Engineer: The site on this target, an antibiotic biosynthesis monooxygenase from Pseudomonadota, is mostly hydrophobic, with a few polar groups among its aromatic and aliphatic side chains. How does a nanobody cover that surface while satisfying those groups?

The target sequence is MLNDVAKAHTVVAILQAAEGKEEALKQALIEVIEPSRKEKQCIEYKLHQDKNNPGQFILYENWQSAEGHVEQFKKPYITALAEQLKELLAKPYQVFFATELP

The starting nanobody is QVQLVESGGGSVQAGGSLRLSCAASGNINKFWAFGWFRQAPGKEREGVAALSLYLGKTYYADSVKGRFTVSLDNAKNTVYLQMNSLKPEDTALYYCAAVKNGGIGFWDSVDYYDYWGQGTQVTVSA

Structure prediction before any mutation:
Amino acid sequence: MLNDVAKAHTVVAILQAAEGKEEALKQALIEVIEPSRKEKQCIEYKLHQDKNNPGQFILYENWQSAEGHVEQFKKPYITALAEQLKELLAKPYQVFFATELP
Amino acid sequence: QVQLVESGGGSVQAGGSLRLSCAASGNINKFWAFGWFRQAPGKEREGVAALSLYLGKTYYADSVKGRFTVSLDNAKNTVYLQMNSLKPEDTALYYCAAVKNGGIGFWDSVDYYDYWGQGTQVTVSA
């Protein structure tokens, strides 16, 4: 059956630090990597720094389902991050929800 | 083309109630979030309430918490803002906004919303 491959829920988030907040944003995002990877529905969770814009960060995530990703947003470590981001971001971050193409 | 049309505005005495409607063109479930904003004369547009369809969560400005309720009617393709215990300071032009693709943004940030209605006037008399 081909069903399990079609169920992965990909999330890509792009975050731009406010001027002077680049290192603080980096550290805030690093702090959520291990807790995110421990979520039972999390398949992978990777943080990247843009080579040409070091204040821009990219989260690449795969979840077993959209519902699994929604459950993460109920966790205290994510709500704490969301409050920090209000002071750390130059602008509201972008999120893309995607399905891998074969 | 996505269109949002607000209705339900009007004049009411302080302490009264109004329900604003935001009718969306196409299937409302294609939007990831809806927001209600307001703008009084000479002031900046401010977030009032929002509904994240993705997170299943509602948000409210402190100034309206407990008085306003945002809700969704899938059958009518419409988002509502129920406004109770209205005060003169609630007088403003009210806008519906939506985001279709991309971010689960900060609910009260204008920059997160891609689509906007024309607005509906609410006037609350002392």
């Amino acid at each position: 059956m081909l069903n399990d491959v079609a169920k992965a829920h990909t999330v890509v988030a792009i975050l731009q630090a406010a001027e002077g907040k680049e290192e603080a944003l980096k550290q805030a995002l690093i702090e959520v990597i291990e807790p995110s990877r421990k979520e039972k529905q999390c398949i992978e969770y990777k943080l990247h720094q843009d080579k040409n814009n070091p204040g821009q960060f990219i989260l690449y995530e795969n979840w077993q389902s959209a519902e699994g990703h929604v459950e993460q947003f109920k966790k205290p470590y994510i709500t704490a991050l969301a409050e920090q981001l209000k002071e750390l971001l130059a602008k509201p971050y972008q999120v893309f929800f995607a399905t891998e193409l074969p | 083309q996505v269109q949002l049309v607000e209705s339900g505005g009007g004049s009411v005495q302080a302490g009264g109630s109004l329900r604003l409607s935001c009718a969306a063109s196409g299937n409302i479930n294609k939007f990831w979030a809806f927001g209600w904003f307001r703008q009084a004369p000479g002031k900046e547009r401010e977030g009032v309430a929002a509904l994240s369809l993705y997170l299943g969560k509602t948000y409210y400005a402190d100034s309206v918490k407990g008085r306003f309720t945002v809700s969704l009617d899938n059958a009518k393709n419409t988002v509502y803002l129920q406004m109770n215990s209205l005060k003169p300071e609630d007088t403003a032009l009210y806008y519906c906004a939506a985001v279709k693709n991309g971010g689960i943004g900060f609910w009260d940030s204008v920059d997160y919303y891609d689509y906007w209605g024309q607005g509906t006037q609410v006037t609350v008399s002392a």

Analyst: Every structure and binding outcome here comes from computation, not experiment. Numbering is sequential along each chain, with no antibody scheme. Initially, the binder's Trp32 in CDR1 rests against the target's Phe97, CDR2 meets the helix bearing His69, Val70 and Phe73, and CDR3 covers the area around Leu89 and Pro92. Each trial is compared with the template, the best design so far.

Engineer: Briefly, what does Y54W in CDR2 do to binding?

Analyst: It is predicted to impair it. Tyr54 hydrogen-bonds to the target's His9 and His69 and lies against His69, Val70 and Phe97. Tryptophan is bulkier and lacks the hydroxyl, which may explain why the variant cannot be placed reliably.

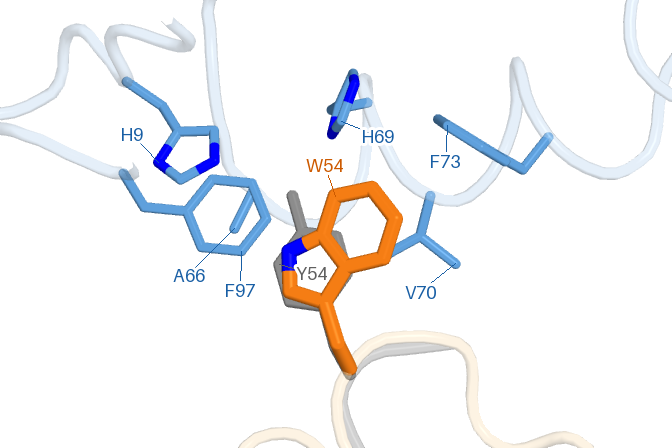
Y54W overlaid on the earlier pose near target His9, His69 and Phe97, with the old side chain gray, the new one orange and target residues blue. The close-ups each come from a single predicted structure, whose polar contacts are dashed; the discussion ignores those that don't recur across predictions.

Engineer: Does G103R+F106D, in CDR3, enhance affinity over the template?

Analyst: No, predicted affinity diminishes, and the pose becomes uncertain. Gly103 only grazes the target's Tyr93 and Val95, while Phe106 nestles against Leu85, Lys86, Leu89 and Pro92. Charges probably suit these largely nonpolar patches poorly, though either change could be responsible.

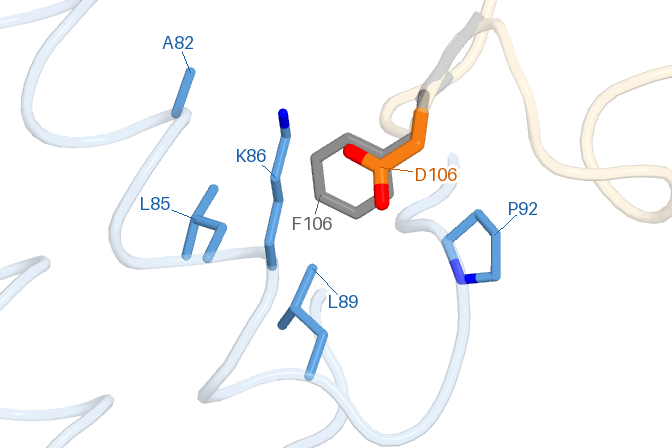
F106D overlaid on the earlier pose, by target Leu85, Lys86, Leu89 and Pro92.

Engineer: Is G103L+Y112Q, also in CDR3, worth making?

Analyst: Probably, yes. A gain is predicted, and this becomes the template. The contacts don't explain it: Leu103 has no consistent partner in this model, and Gln112 only brushes the target's Pro92, which Tyr112 lay against. Neither change can be credited alone.

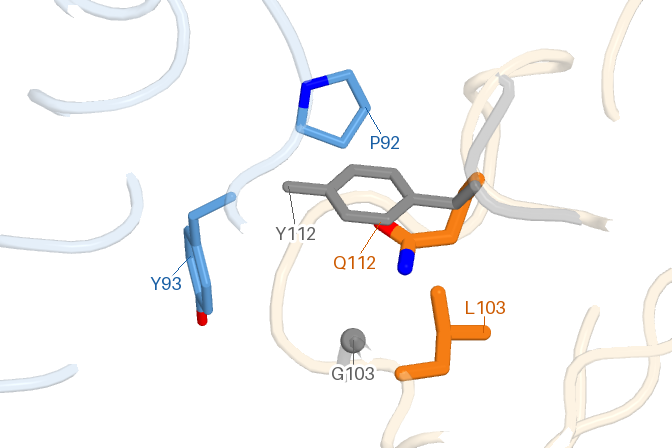
G103L+Y112Q near target Pro92 and Tyr93, with the old binder overlaid on the new pose.

Engineer: What about Y54L?

Analyst: Modelled binding falls sharply, with no dependable pose. Leucine remains hydrophobic but has no ring and cannot hydrogen-bond to the target's histidines, suggesting that hydrophobicity alone is insufficient here.

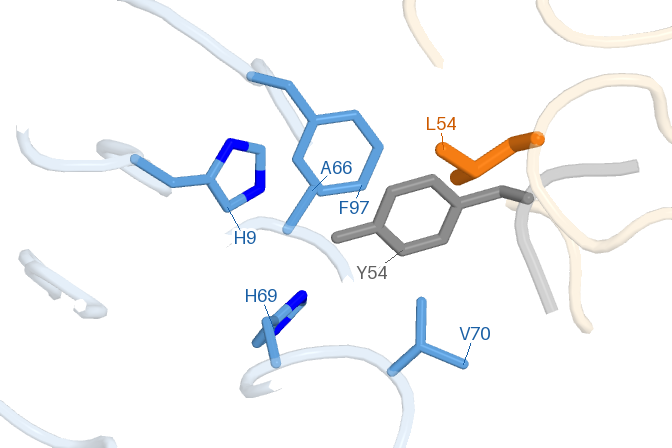
Y54L beside target His9, His69, Val70 and Phe97.

Engineer: Does S109D in CDR3 raise affinity?

Analyst: No, it is predicted to be far lower. Ser109 skims the target's Pro92, and Asp109 presses against it more closely. Proline offers a carboxylate no partner, so the added contact may cost hydration without repaying it.

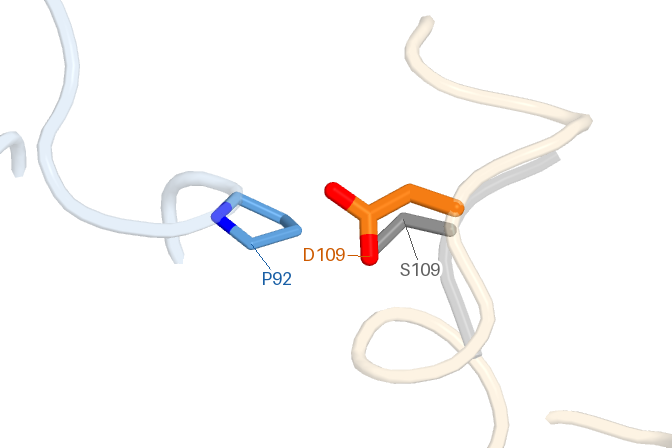
S109D next to target Pro92.

Engineer: Would L53Q+S109D be worthwhile?

Analyst: Probably not; a large loss is expected, and the binder's placement is unclear. Leu53 in CDR2 has no regular target contact to lose. Asp109 is already unfavorable alone, so the glutamine's own effect is unknown.

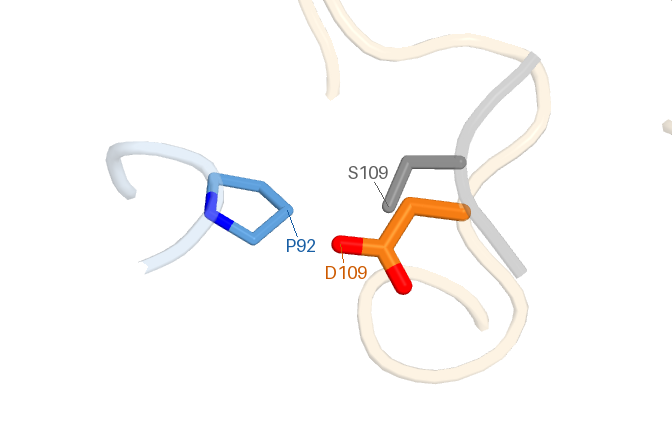
S109D, from L53Q+S109D, next to target Pro92.

Engineer: And the effect of K100Q+S109D, both in CDR3?

Analyst: Binding is predicted to weaken. The binder adopts a different pose in which Asp109 is away from the target. Neither Lys100 nor Gln100 makes lasting contact, so the contacts say little about the cause.

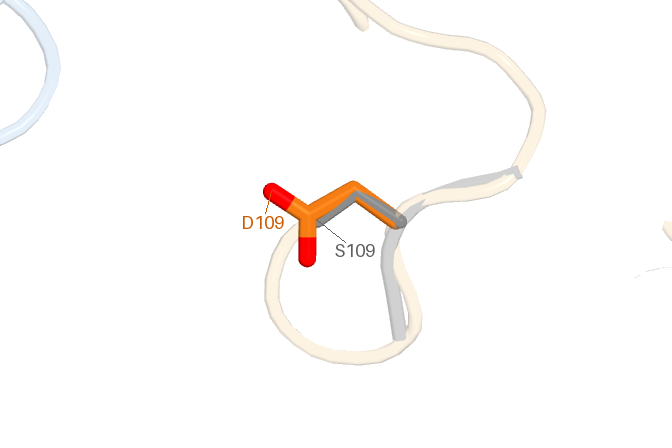
S109D, from K100Q+S109D, with the old binder overlaid on the new pose and no target residue close enough to draw.

Engineer: Does Y54Q+N101L outdo the template?

Analyst: No, computed affinity is greatly diminished, and no trustworthy pose emerges. Asn101 in CDR3 only lightly touches the target's Val95 at this stage. Glutamine can hydrogen-bond but lacks the ring of Tyr54, a plausible cause, although the pairing prevents certainty.

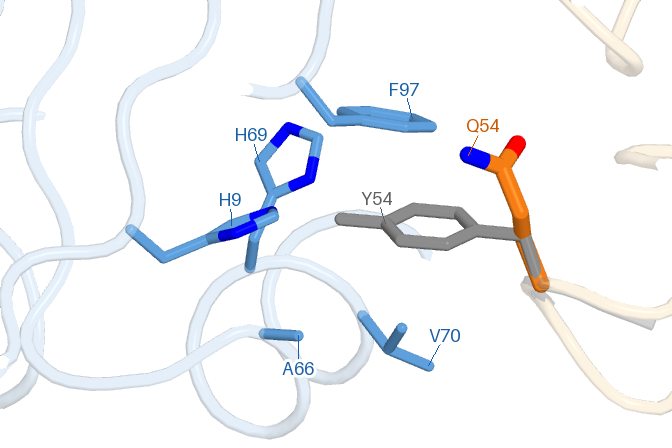
Y54Q overlaid on the earlier pose, near target His9, His69 and Phe97.

Engineer: I'm considering F31D in CDR1. Worth it?

Analyst: Probably, yes. Predicted binding improves, so the template now carries F31D+G103L+Y112Q. Phe31 has no stable contact, whereas Asp31 sits against the target's Phe97, and the binder's Leu103 gains contact with Tyr93. Aspartate is no obvious partner for a phenyl ring, so the benefit may come from how the loops settle.

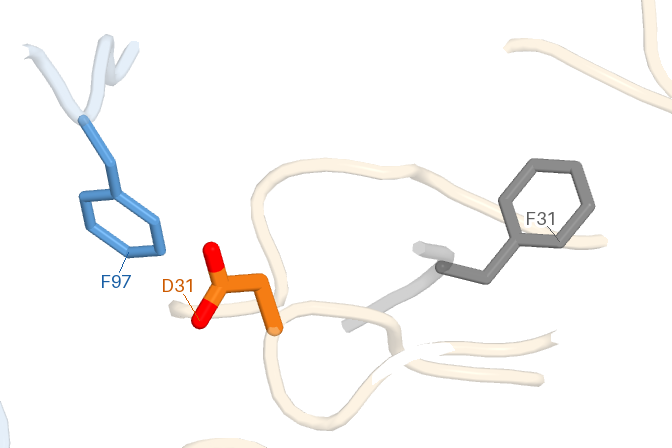
F31D by target Phe97, with the old binder overlaid on the new pose.

Engineer: Briefly, how does L103Y affect binding?

Analyst: It impairs it in the prediction. In this template, Leu103 fits among the target's His69, Phe73, Tyr93, Val95 and Phe97. Tyrosine reaches the same residues, so the contacts leave the loss unexplained; its larger, rigid ring may fit less comfortably.

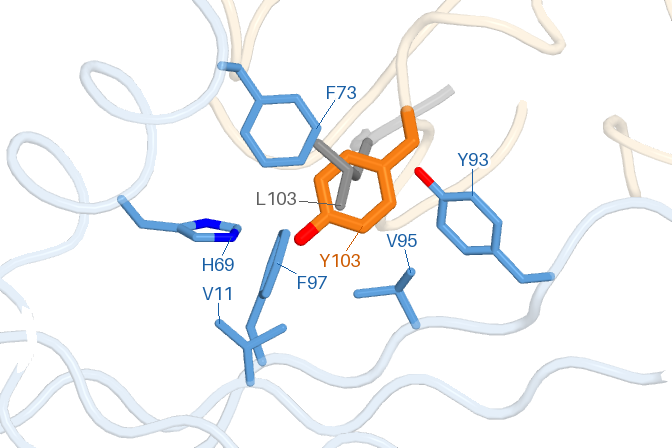
L103Y among target His69, Phe73, Tyr93, Val95 and Phe97.

Engineer: Is affinity higher with D31L+S109F?

Analyst: No, a steep drop is predicted. Leu31 gives up the target's Phe97, while Phe109 leans on Pro92 and the binder's Phe106 picks up Tyr93. Meanwhile the binder's Asn101 loses the hydrogen bond it makes in this template to the backbone of target Val95, plus its packing with Val95 and Phe97. Those losses seem to outweigh the new contacts, whichever change causes them.

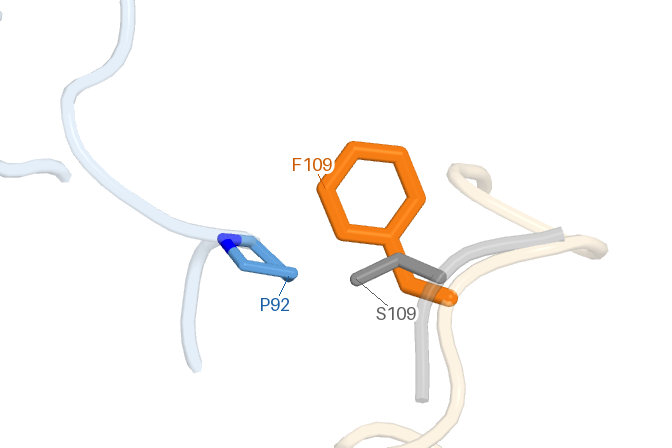
S109F, from D31L+S109F, next to target Pro92.

Engineer: Is L103Q worth a try?

Analyst: Probably not; binding is expected to fall. Gln103 hydrogen-bonds to the target's Tyr93 and stays against Tyr93 and Val95, but lets go of His69, Phe73 and Phe97. The polar bond apparently cannot replace leucine's broader nonpolar fit.

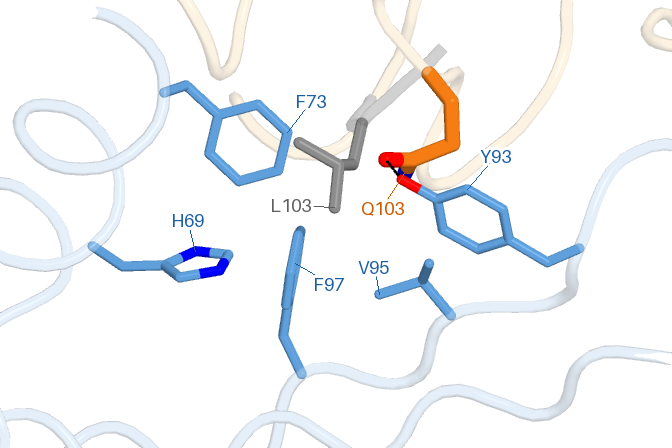
L103Q among target His69, Phe73, Tyr93, Val95 and Phe97.

Engineer: What does L55I in CDR2 do?

Analyst: It has essentially no predicted effect, and the template stays. Isoleucine covers the target's Val70 and Phe73 as leucine does, consistent with their similar size and chemistry.

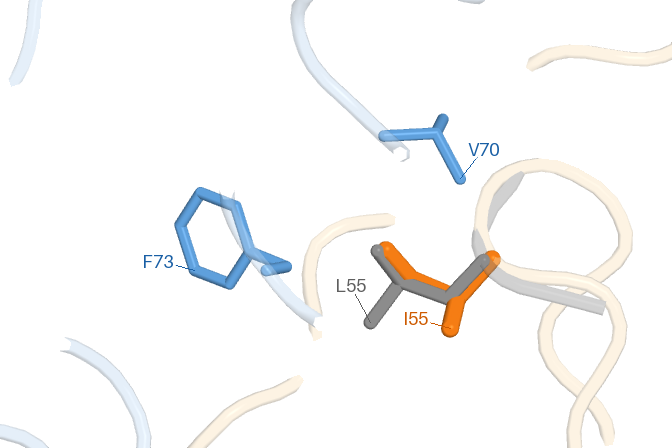
L55I beside target Val70 and Phe73.

Engineer: Does L55T enhance affinity?

Analyst: No, modelled affinity is comparable, so Leu55 remains. The smaller, more polar threonine loses the target's Phe73 and scarcely reaches Val70, suggesting that this position's packing contributes little.

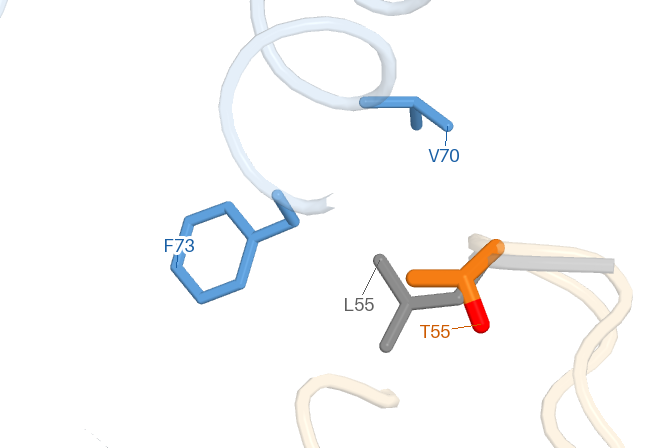
L55T beside target Val70 and Phe73.

Engineer: Would Y54L pay off on the current template?

Analyst: Probably not; predicted binding is again much weaker, without a credible pose. Asp31 evidently does not compensate for removing the ring and its hydrogen bonds to the target's His9 and His69.

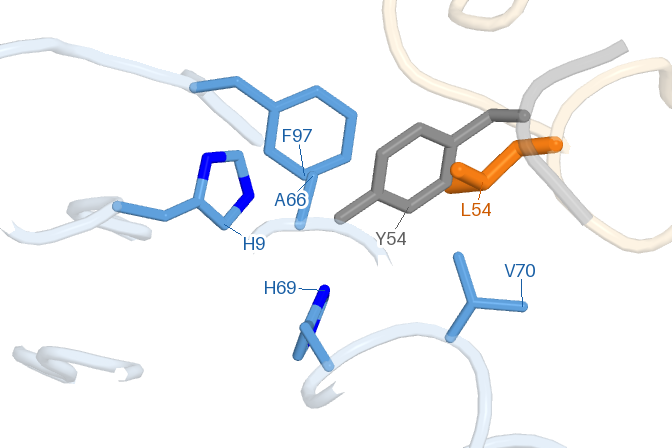
Y54L beside target His9, His69, Val70 and Phe97.

Engineer: Briefly, N101F+F106L and binding?

Analyst: A severe loss is predicted. Phe101 keeps the target's Phe97 but loses Val95, including the backbone hydrogen bond. Leu106 retains only Pro92, leaving Leu85, Lys86 and Leu89. The binder's Ile104 also replaces Leu103 against target Phe73. Two likely anchors erode together, so their shares cannot be separated.

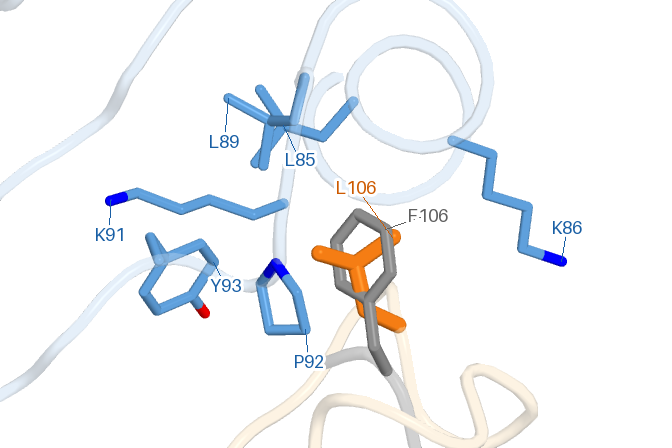
F106L, from N101F+F106L, near target Leu85, Lys86, Leu89 and Pro92.

Engineer: Does G105R in CDR3 improve on the template?

Analyst: No, computed affinity is far lower. Gly105 has no persistent contact. Arg105 reaches the target's Phe73 and Ala82, but the binder's Leu55 comes away from Val70 and Phe73. Since threonine at 55 sheds much of that packing harmlessly, the likelier cost is a bulky charge on a nonpolar surface, or lost glycine flexibility.

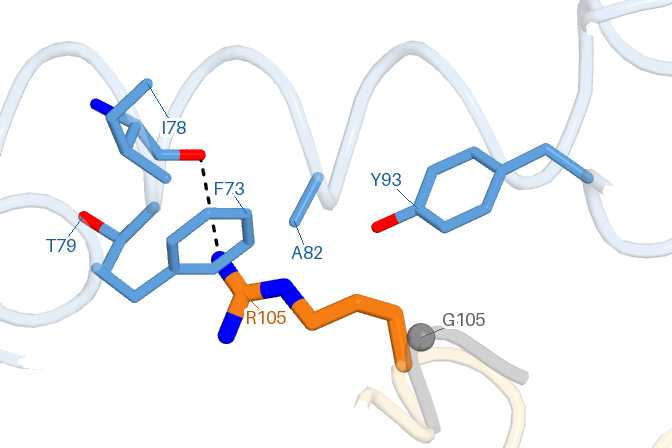
G105R near target Phe73 and Ala82.

Engineer: Is Y54R worth making?

Analyst: Probably not; binding is predicted to fall a long way, and the pose is unresolved. Arginine can donate hydrogen bonds, but its long, charged side chain presumably cannot reproduce tyrosine's fit against the target's His69, Val70 and Phe97.

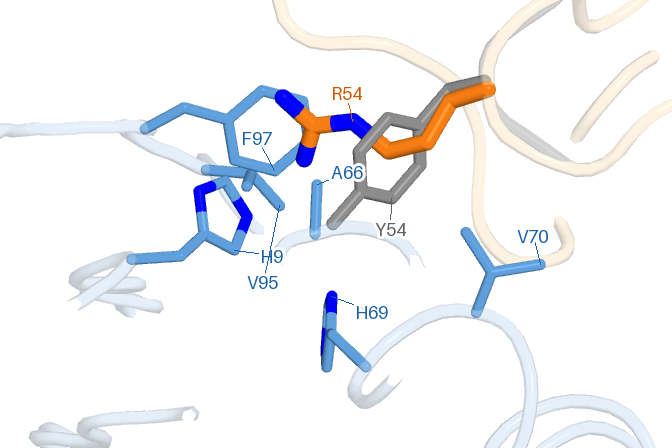
Y54R overlaid on the earlier pose, near target His9, His69, Val70 and Phe97.

Engineer: Which design comes out best overall?

Analyst: The one carrying F31D+G103L+Y112Q. It is predicted to bind far better than the starting nanobody, with moderate confidence in the interface.

Its sequence is QVQLVESGGGSVQAGGSLRLSCAASGNINKDWAFGWFRQAPGKEREGVAALSLYLGKTYYADSVKGRFTVSLDNAKNTVYLQMNSLKPEDTALYYCAAVKNGLIGFWDSVDQYDYWGQGTQVTVSA

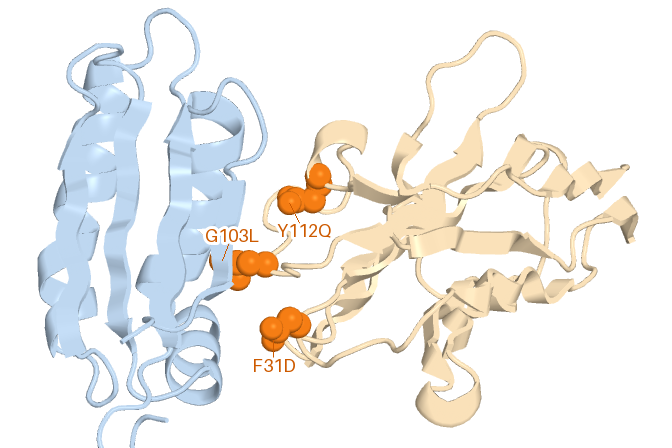
The final complex, with the target pale blue, the binder pale orange and the side chains changed by F31D+G103L+Y112Q as orange spheres.

Engineer: So what does this target want from a binder?

Analyst: The predictions favor Tyr54, with both a ring and a hydroxyl, at the target's His9 and His69; every replacement tried fares worse. They favor aliphatic Leu103 over tyrosine or glutamine in the cluster around target Phe73, Tyr93 and Val95. Asn101 bonding to the backbone of target Val95 and Phe106 covering target Leu85, Lys86, Leu89 and Pro92 also look important, though neither is changed alone.

At the binder's edge, aspartate is preferred to phenylalanine at 31, Asp111 and Gln112 rest on the target's Pro92, and position 55 tolerates isoleucine or threonine. The predictions argue against aspartate at 109, arginine at 105, and adding contacts at the expense of the central ones.